The target is a CRAL-TRIO domain-containing protein from Hymenoptera, possibly a single domain of it. The site is a mostly helical, largely hydrophobic surface with some polar and charged side chains.

Target sequence: MASIKLVSFEEELKKNPELKESDMQILREWCKKQTYLPKMSDSELTLFLHSNYYQLEPTKTTIDIFFTVRTHVPEFFCNRDLINDKEVKKATKMITTQILKGTTKEGHKIIYGGLIDNESSHFVFADAVKLFFMIIDLWLYTEGTCNGHVLIIDMKNISLGHVARFNPVTLKKFFYYLQEGLPVRLKGYHLINVSPVTDIIFNMTKPFMKKQLLDMFYMHTTNDTLENFVPLEILPNEVGGQAGPIQELHNKQMKKLADHIAWFHEDEVNHRINESLRPDKAKIATDLFGVEGSFKKLEID

The starting design, a three-helix minibinder of 77 residues: EERYLRAFARFAATAKSPDERRAYERLRRALQRFLRQAEVLLASDFDGDPWRAYLRVYKAFSKALLEFDRALRRSRR

The two are predicted to dock like this:
Amino acid sequence: MASIKLVSFEEELKKNPELKESDMQILREWCKKQTYLPKMSDSELTLFLHSNYYQLEPTKTTIDIFFTVRTHVPEFFCNRDLINDKEVKKATKMITTQILKGTTKEGHKIIYGGLIDNESSHFVFADAVKLFFMIIDLWLYTEGTCNGHVLIIDMKNISLGHVARFNPVTLKKFFYYLQEGLPVRLKGYHLINVSPVTDIIFNMTKPFMKKQLLDMFYMHTTNDTLENFVPLEILPNEVGGQAGPIQELHNKQMKKLADHIAWFHEDEVNHRINESLRPDKAKIATDLFGVEGSFKKLEID
Amino acid sequence: EERYLRAFARFAATAKSPDERRAYERLRRALQRFLRQAEVLLASDFDGDPWRAYLRVYKAFSKALLEFDRALRRSRR
């Protein structure tokens, strides 16, 4: 069994008054009939149910998409060994992702992301996304449900060279999973330290953003407007807070990932679907993203 | 559209040599085509002809970005 200590179902019951045993039973019975899906613990089912505000039909859709994307987007969800897989190793030198200790007034957790290597020729967007979702997976499995997440992406030092490397196929996959498959309550999407380069990036990404995400999307030139949403003191030092230097937070996060390498190996084996058992047509990458034959032609550098 | 080009012009204000200005003009035209295609994609299901066109014009835009960036780096030496 993986070395991750999961939040227990009993803890989730205490934390979440809306969580009903009757809903769990319906969901357990549904999952048994979906033989293409992997087995899930009650704690895992709770993540999906909570993120969908305890609505059973949307929860079933999220479960299907979560495992479908993990199966068919290996560039995000396979080869996630911090020691042995070069894509992950390079990503740890390129970007940082932190789930910060502090919360907003509403109790929302902050996911902070940003560059640590400013050289755009080193930037591989798919590998950055891989590391980003590794850190979120670790948090979800060790911490369980929470009231909400706010995403803060630090645009400092993003250059035209990075824009040239934002593969739109990767963007489509990222936003599809973020909006449809990731079992969190997303409450905000903020870009900070924005510049004219950031306006180009927004226009690149806008086609992939549904209204719900656009309605919580903000760009901040200074912290004055960010402060309306987030207590500044909970942010890293370099962005005007007191949570600590980014490099120290990053090193700490990398140690947590290294301590859980066995879990990422087991996740890669156990948390995948068998499309041959799906009762309907298989949901493969070409059908979801329209890219099978053209994927290689869009890579730059 | 026009507001994005104005915002982008701050980067281009450093385009002083004839080579830099030519690279900027290619980039500006590629950006316009890309932004127009992004709006077409917004009105679509992300499959078929609009998606393929978006990917094609992005590739041209990406190339123009790299050319402009290289031109600027050469002049800073």

All structures and binding effects described here are computed predictions, not laboratory measurements. Each mutant is made from the template, meaning the best design so far, and compared with it. Residues numbered above 77 belong to the target; the others named here are the binder's.

What happens when K59A shortens a lysine in the binder's third helix?

Result: Computed binding is about the same, and the template stays. Neither Lys59 nor the alanine keeps a steady contact with the target, so there appears to be little to lose.

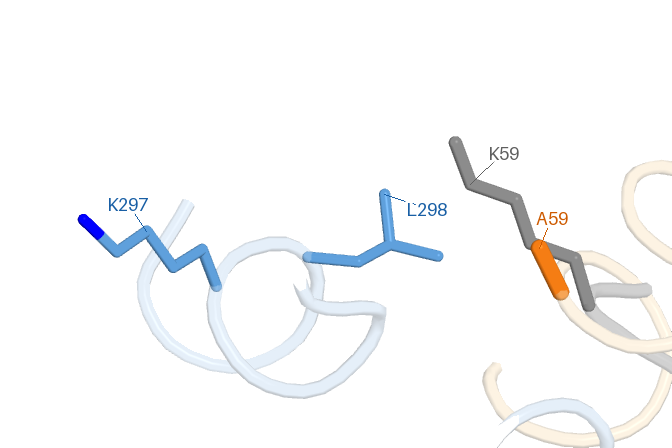
K59A is shown with target Lys297 and Leu298, the old side chain in gray, the new in orange and target residues in blue. In every panel, a dashed line is a polar contact in that particular model; a bond that most other predictions lack is treated as absent in the text.

How does F34Y+A38Q, which adds two polar groups to the second helix, fare?

Result: Computed binding goes up, and this mutant becomes the template. Phe34 lay against target Met204, while Ala38 only grazed Asn203 and Pro207. Now Tyr34 hydrogen-bonds to Asn203, and Gln38 bonds to both its side chain and backbone while resting on Pro207. Satisfying this asparagine probably helps, though neither mutation can be credited alone.

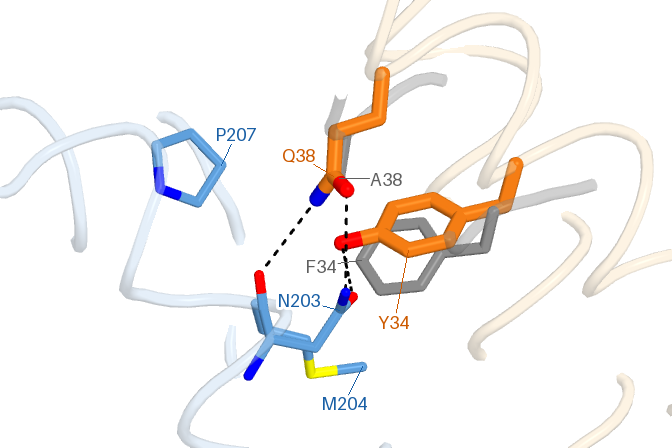
F34Y+A38Q is shown with target Asn203, Met204 and Pro207.

What do two arginines, W51R+K59R, do in the third helix?

Result: The predicted loss is large, and the mutant is dropped. Trp51 nestled against target Pro168, Val169, Lys172 and Phe208 and hydrogen-bonded to the Phe289 backbone. Arg51 instead touches Val291 and forms a salt bridge with Glu292, and the binder shifts position. Residue 59 only brushes Leu298 either way, so losing the broad tryptophan ring is the likelier cause.

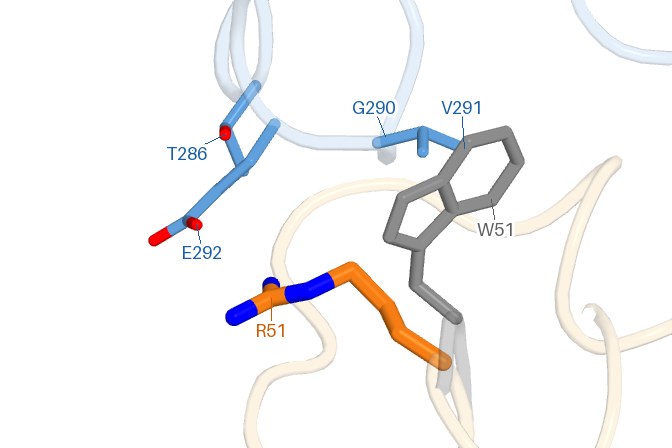
W51R, with the old binder overlaid on the new pose, appears beside target Thr286, Gly290, Val291 and Glu292.

Does K59A matter in the template that carries Tyr34 and Gln38?

Result: The mutant is level by the score and is not kept. Alanine gives up only a glancing contact with target Leu298, which seems to contribute little.

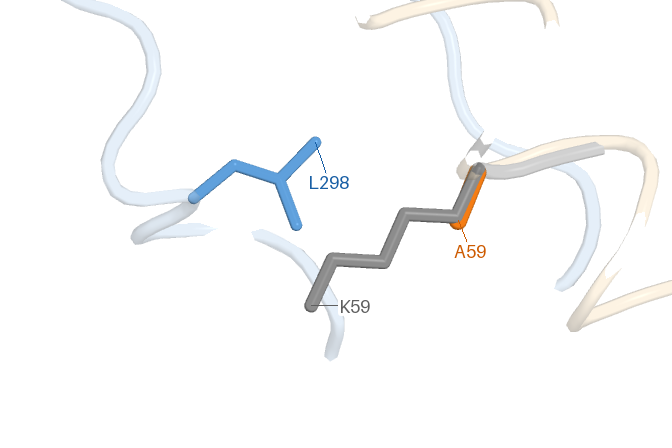
K59A is drawn with target Leu298.

What follows when S62A removes a hydroxyl from the third helix?

Result: Computed binding holds steady, as does the template. Serine and alanine both sit against target Ala164, suggesting that a small side chain serves here with or without the hydroxyl.

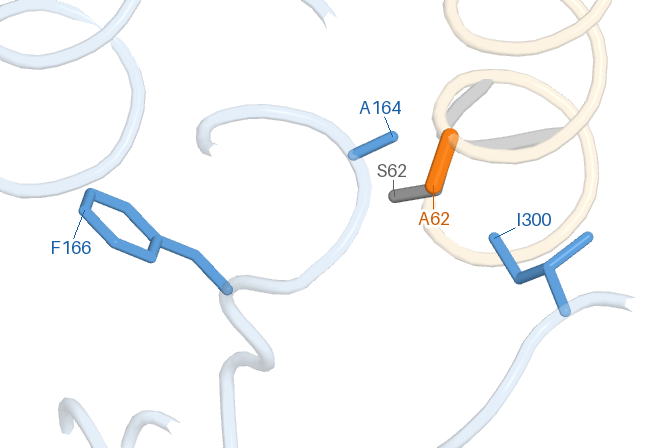
S62A appears with target Ala164, Phe166 and Ile300.

How does the interface respond to L65W, one turn farther along?

Result: Computed binding goes down sharply, so leucine stays. Leu65 touched target Val163 and Ala164; tryptophan reaches Leu160, Val163 and Ile200. Nearby, however, the binder's Phe61 loses its contact with Met204. The bulky ring may disturb the fit of the helix despite finding hydrophobic partners.

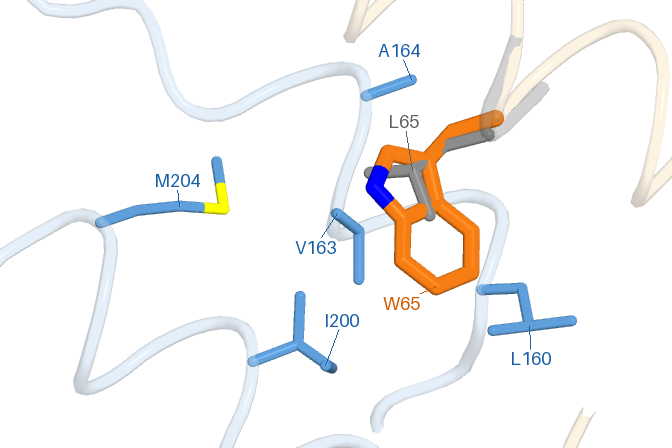
L65W is shown among target Leu160, Val163, Ala164, Ile200 and Met204.

What if F61M exchanges a ring in the third helix for a flexible chain?

Result: There is no clear predicted change, and Phe61 is retained. Both side chains lean on target Met204, so this contact apparently does not need an aromatic ring.

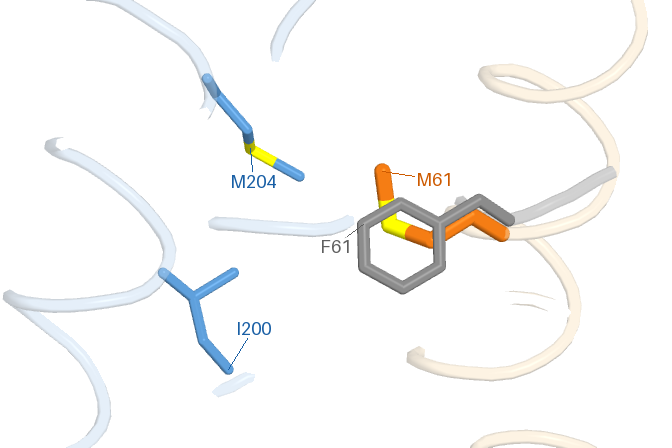
F61M is drawn with target Ile200 and Met204.

Where does L55Y+D69V, a pair spaced widely along the third helix, lead?

Result: The mutant is inferior by the score and is set aside. Tyr55 keeps the leucine's contacts with target Pro168 and Val169 but trades Phe295 for Leu298, while Val69 touches Leu160 as the aspartate did. Elsewhere, the binder's Tyr34 loses its hydrogen bond to Asn203, and Phe61 leaves Met204. These indirect changes may explain the loss, which cannot be assigned to either mutation.

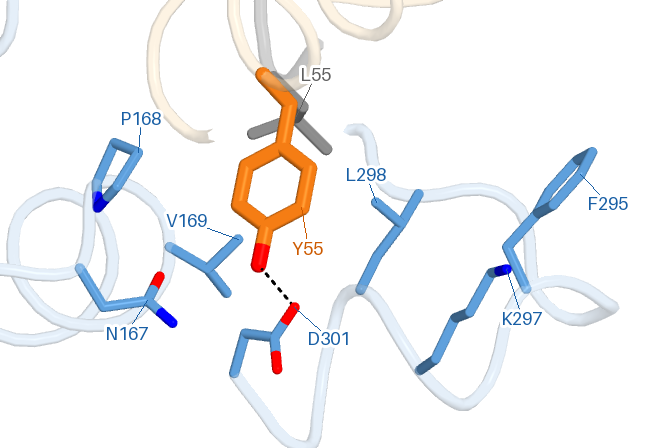
L55Y appears with target residues including Pro168, Val169, Phe295 and Leu298.

What is the effect of Y58F, which takes the hydroxyl off a ring in the third helix?

Result: It brings a predicted gain and joins the template. Tyr58 lay against target Asn167, Pro168 and Met204; phenylalanine keeps the latter two and meets Phe295. These nonpolar neighbors plausibly favor a plain ring, since burying a hydroxyl without a good partner is costly.

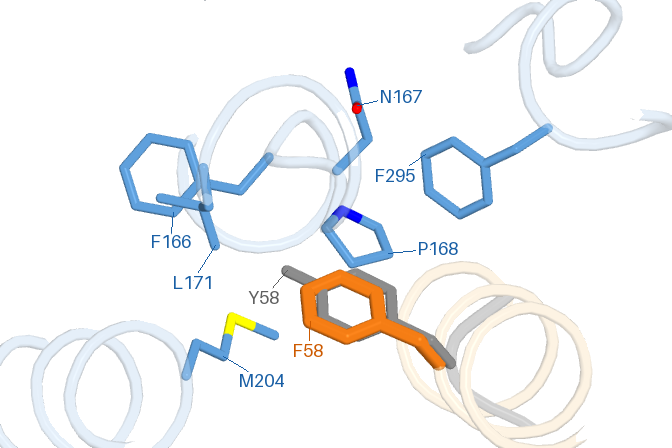
Y58F is shown with target Phe166, Asn167, Pro168, Leu171, Met204 and Phe295.

Does removing two charges with D45G+K59A make a difference?

Result: Computed binding scarcely moves, and the pair is not adopted. Position 45, in a binder loop, has no lasting target contact as aspartate or glycine. Lys59 rests on target Phe295 in this template, whereas alanine only skims Leu298, so that lysine contact looks dispensable.

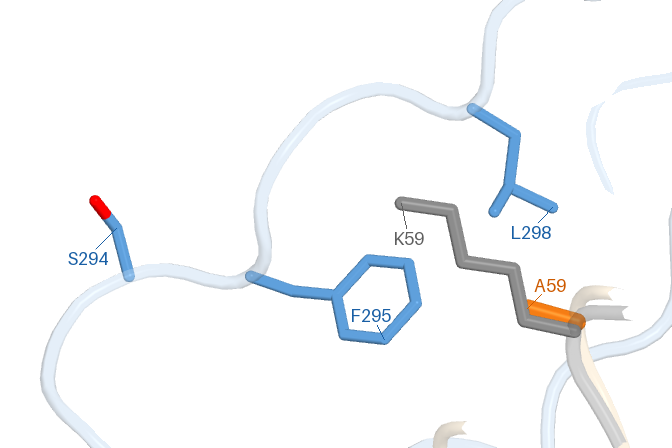
K59A is drawn with target Ser294, Phe295 and Leu298.

How does S62A+L66Y, on neighboring turns of the third helix, compare?

Result: It roughly ties by the score, leaving the template in place. Ala62 preserves the contact with target Ala164. Leu66 touched Ala164 and Ile300, while tyrosine lies against Ile300 and Asp301 and hydrogen-bonds to the latter's side chain and backbone. Bonds to the very end of the target chain may be worth little if that end is mobile.

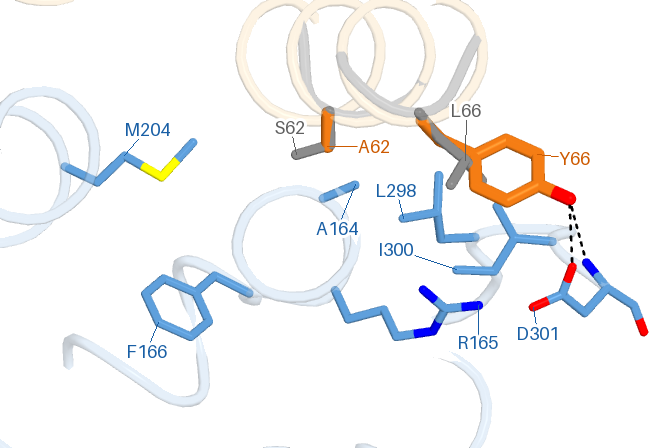
S62A+L66Y appears with target residues including Ala164, Ile300 and Asp301.

What comes of Y4L+K59A, which alters the first and third helices?

Result: The mutant is superior by the score, and both mutations are carried forward. Tyr4 touched only target Asn203, whereas leucine fits against Asp199, Ile200 and Asn203, and the binder's Tyr34 now also presses on Asn203. Ala59 gives up Phe295. Because K59A is neutral in earlier templates, the fit of Leu4 is the likely source of the gain.

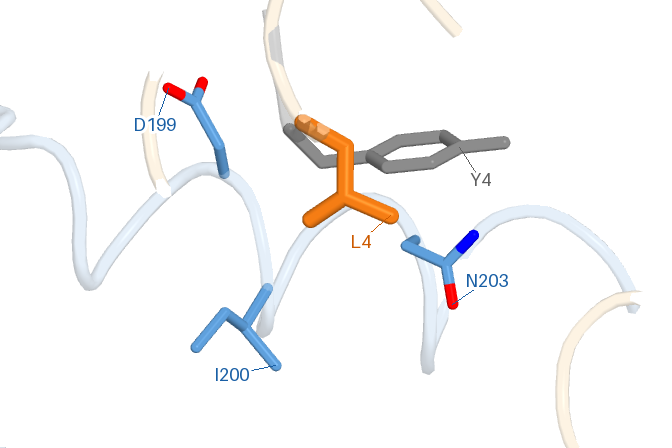
Y4L is shown with target Asp199, Ile200 and Asn203.

What does L65Y, a ring with a hydroxyl, do in the third helix?

Result: A large predicted loss follows, and the mutant is discarded. Leu65 touches target Ile200 in this template. Tyrosine instead meets Leu160, Val163, Ala164 and Met204 and hydrogen-bonds to the backbones of Val163 and Ala164. Meanwhile, the binder's Leu4 loses Asp199 and Phe11 loses Val197, hinting that the ring is accommodated at the first helix's expense.

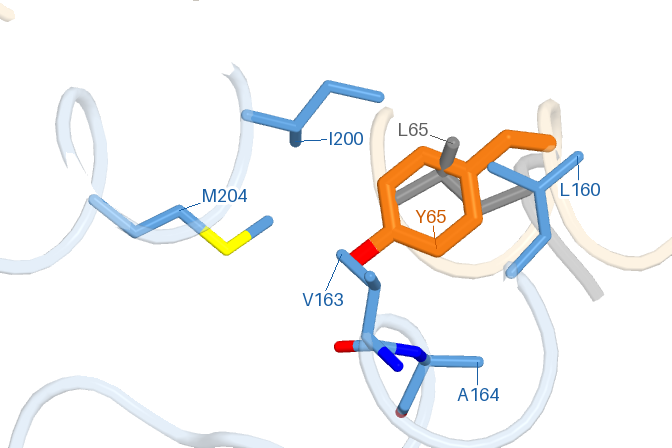
L65Y is drawn among target Leu160, Val163, Ala164, Ile200 and Met204.

What happens when R10A trims an arginine in the first helix?

Result: Computed binding is essentially unchanged, and Arg10 remains. The arginine lies against target Pro196 and alanine does not, so this contact seems to add little.

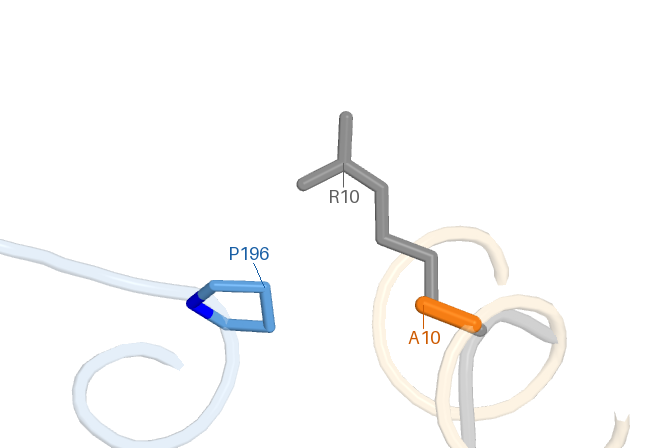
R10A appears with target Pro196.

How does A7N+L65F fare, with an amide in the first helix and a plain ring in the third?

Result: The mutant is far inferior by the score and is not kept. Asn7 retains the alanine's contact with target Pro196 and adds hydrogen bonds to its backbone and to Asp199. Phe65 keeps Ile200 and adds Leu160 and Val163. Yet the binder's Leu4 loses Asp199, and Phe11 loses Pro196 and Val197. The other aromatic mutants at position 65 point to Phe65 as the cause, although Asn7 may contribute.

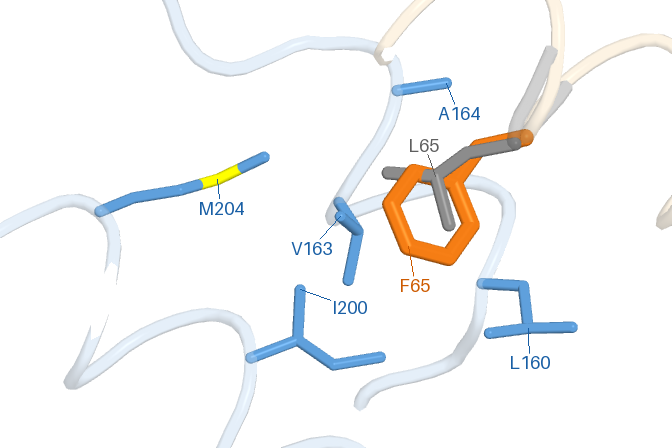
L65F is shown with target Leu160, Val163, Ala164, Ile200 and Met204.

Does L4I, which moves a side-chain branch in the first helix, change anything?

Result: The prediction is about even, so Leu4 stays. Isoleucine holds target Ile200 and Asn203 while letting go of Asp199, suggesting that either branched hydrophobic residue fits.

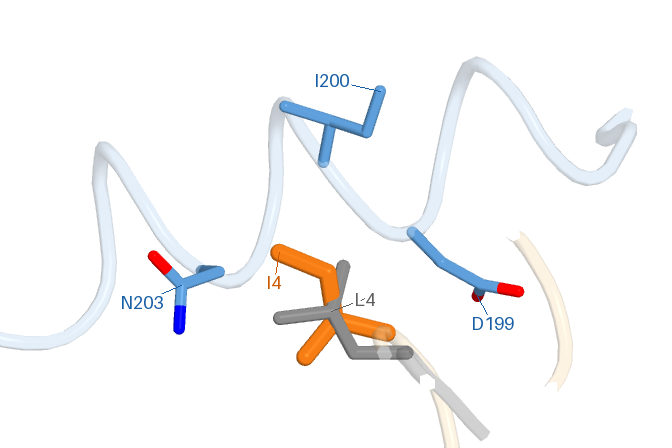
L4I is drawn with target Asp199, Ile200 and Asn203.

The best design overall is Y4L+F34Y+A38Q+Y58F+K59A, with a large predicted gain over the start and a confidently modelled interface.

Its sequence: EERLLRAFARFAATAKSPDERRAYERLRRALQRYLRQQEVLLASDFDGDPWRAYLRVFAAFSKALLEFDRALRRSRR

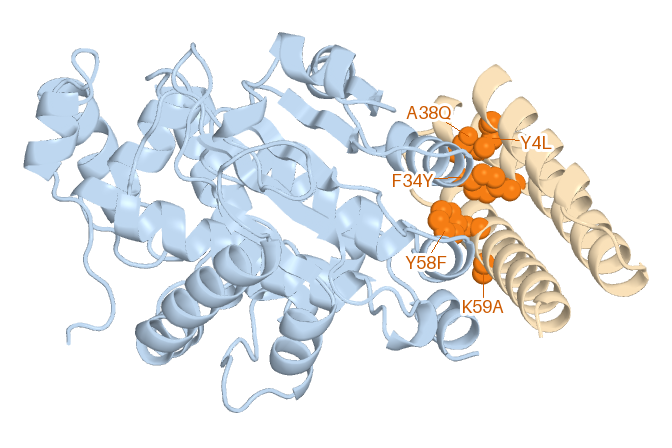
The whole final complex shows the target in pale blue and the binder in pale orange, with side chains that differ from the start as orange spheres.

What, then, does this target want from a binder? The predictions favor a hydrophobic third helix, with tryptophan at 51 against target Pro168, Val169, Lys172 and Phe208, and phenylalanine rather than tyrosine at 58, beside Pro168 and Met204. Binder position 61 accepts phenylalanine or methionine, 62 accepts serine or alanine, and 65 does best as leucine. On the second helix, the predictions favor Tyr34 and Gln38 together as hydrogen-bond partners for target Asn203. On the first, they favor leucine or isoleucine at 4, against Ile200 and Asn203.

Binder positions 10, 45, 59 and 66 tolerate the replacements tried. The predictions argue against aromatic rings at 65, probably against arginine at 51, and against the L55Y+D69V pair. They also suggest judging each new contact by what it costs elsewhere, since several mutants add hydrogen bonds while computed binding goes down.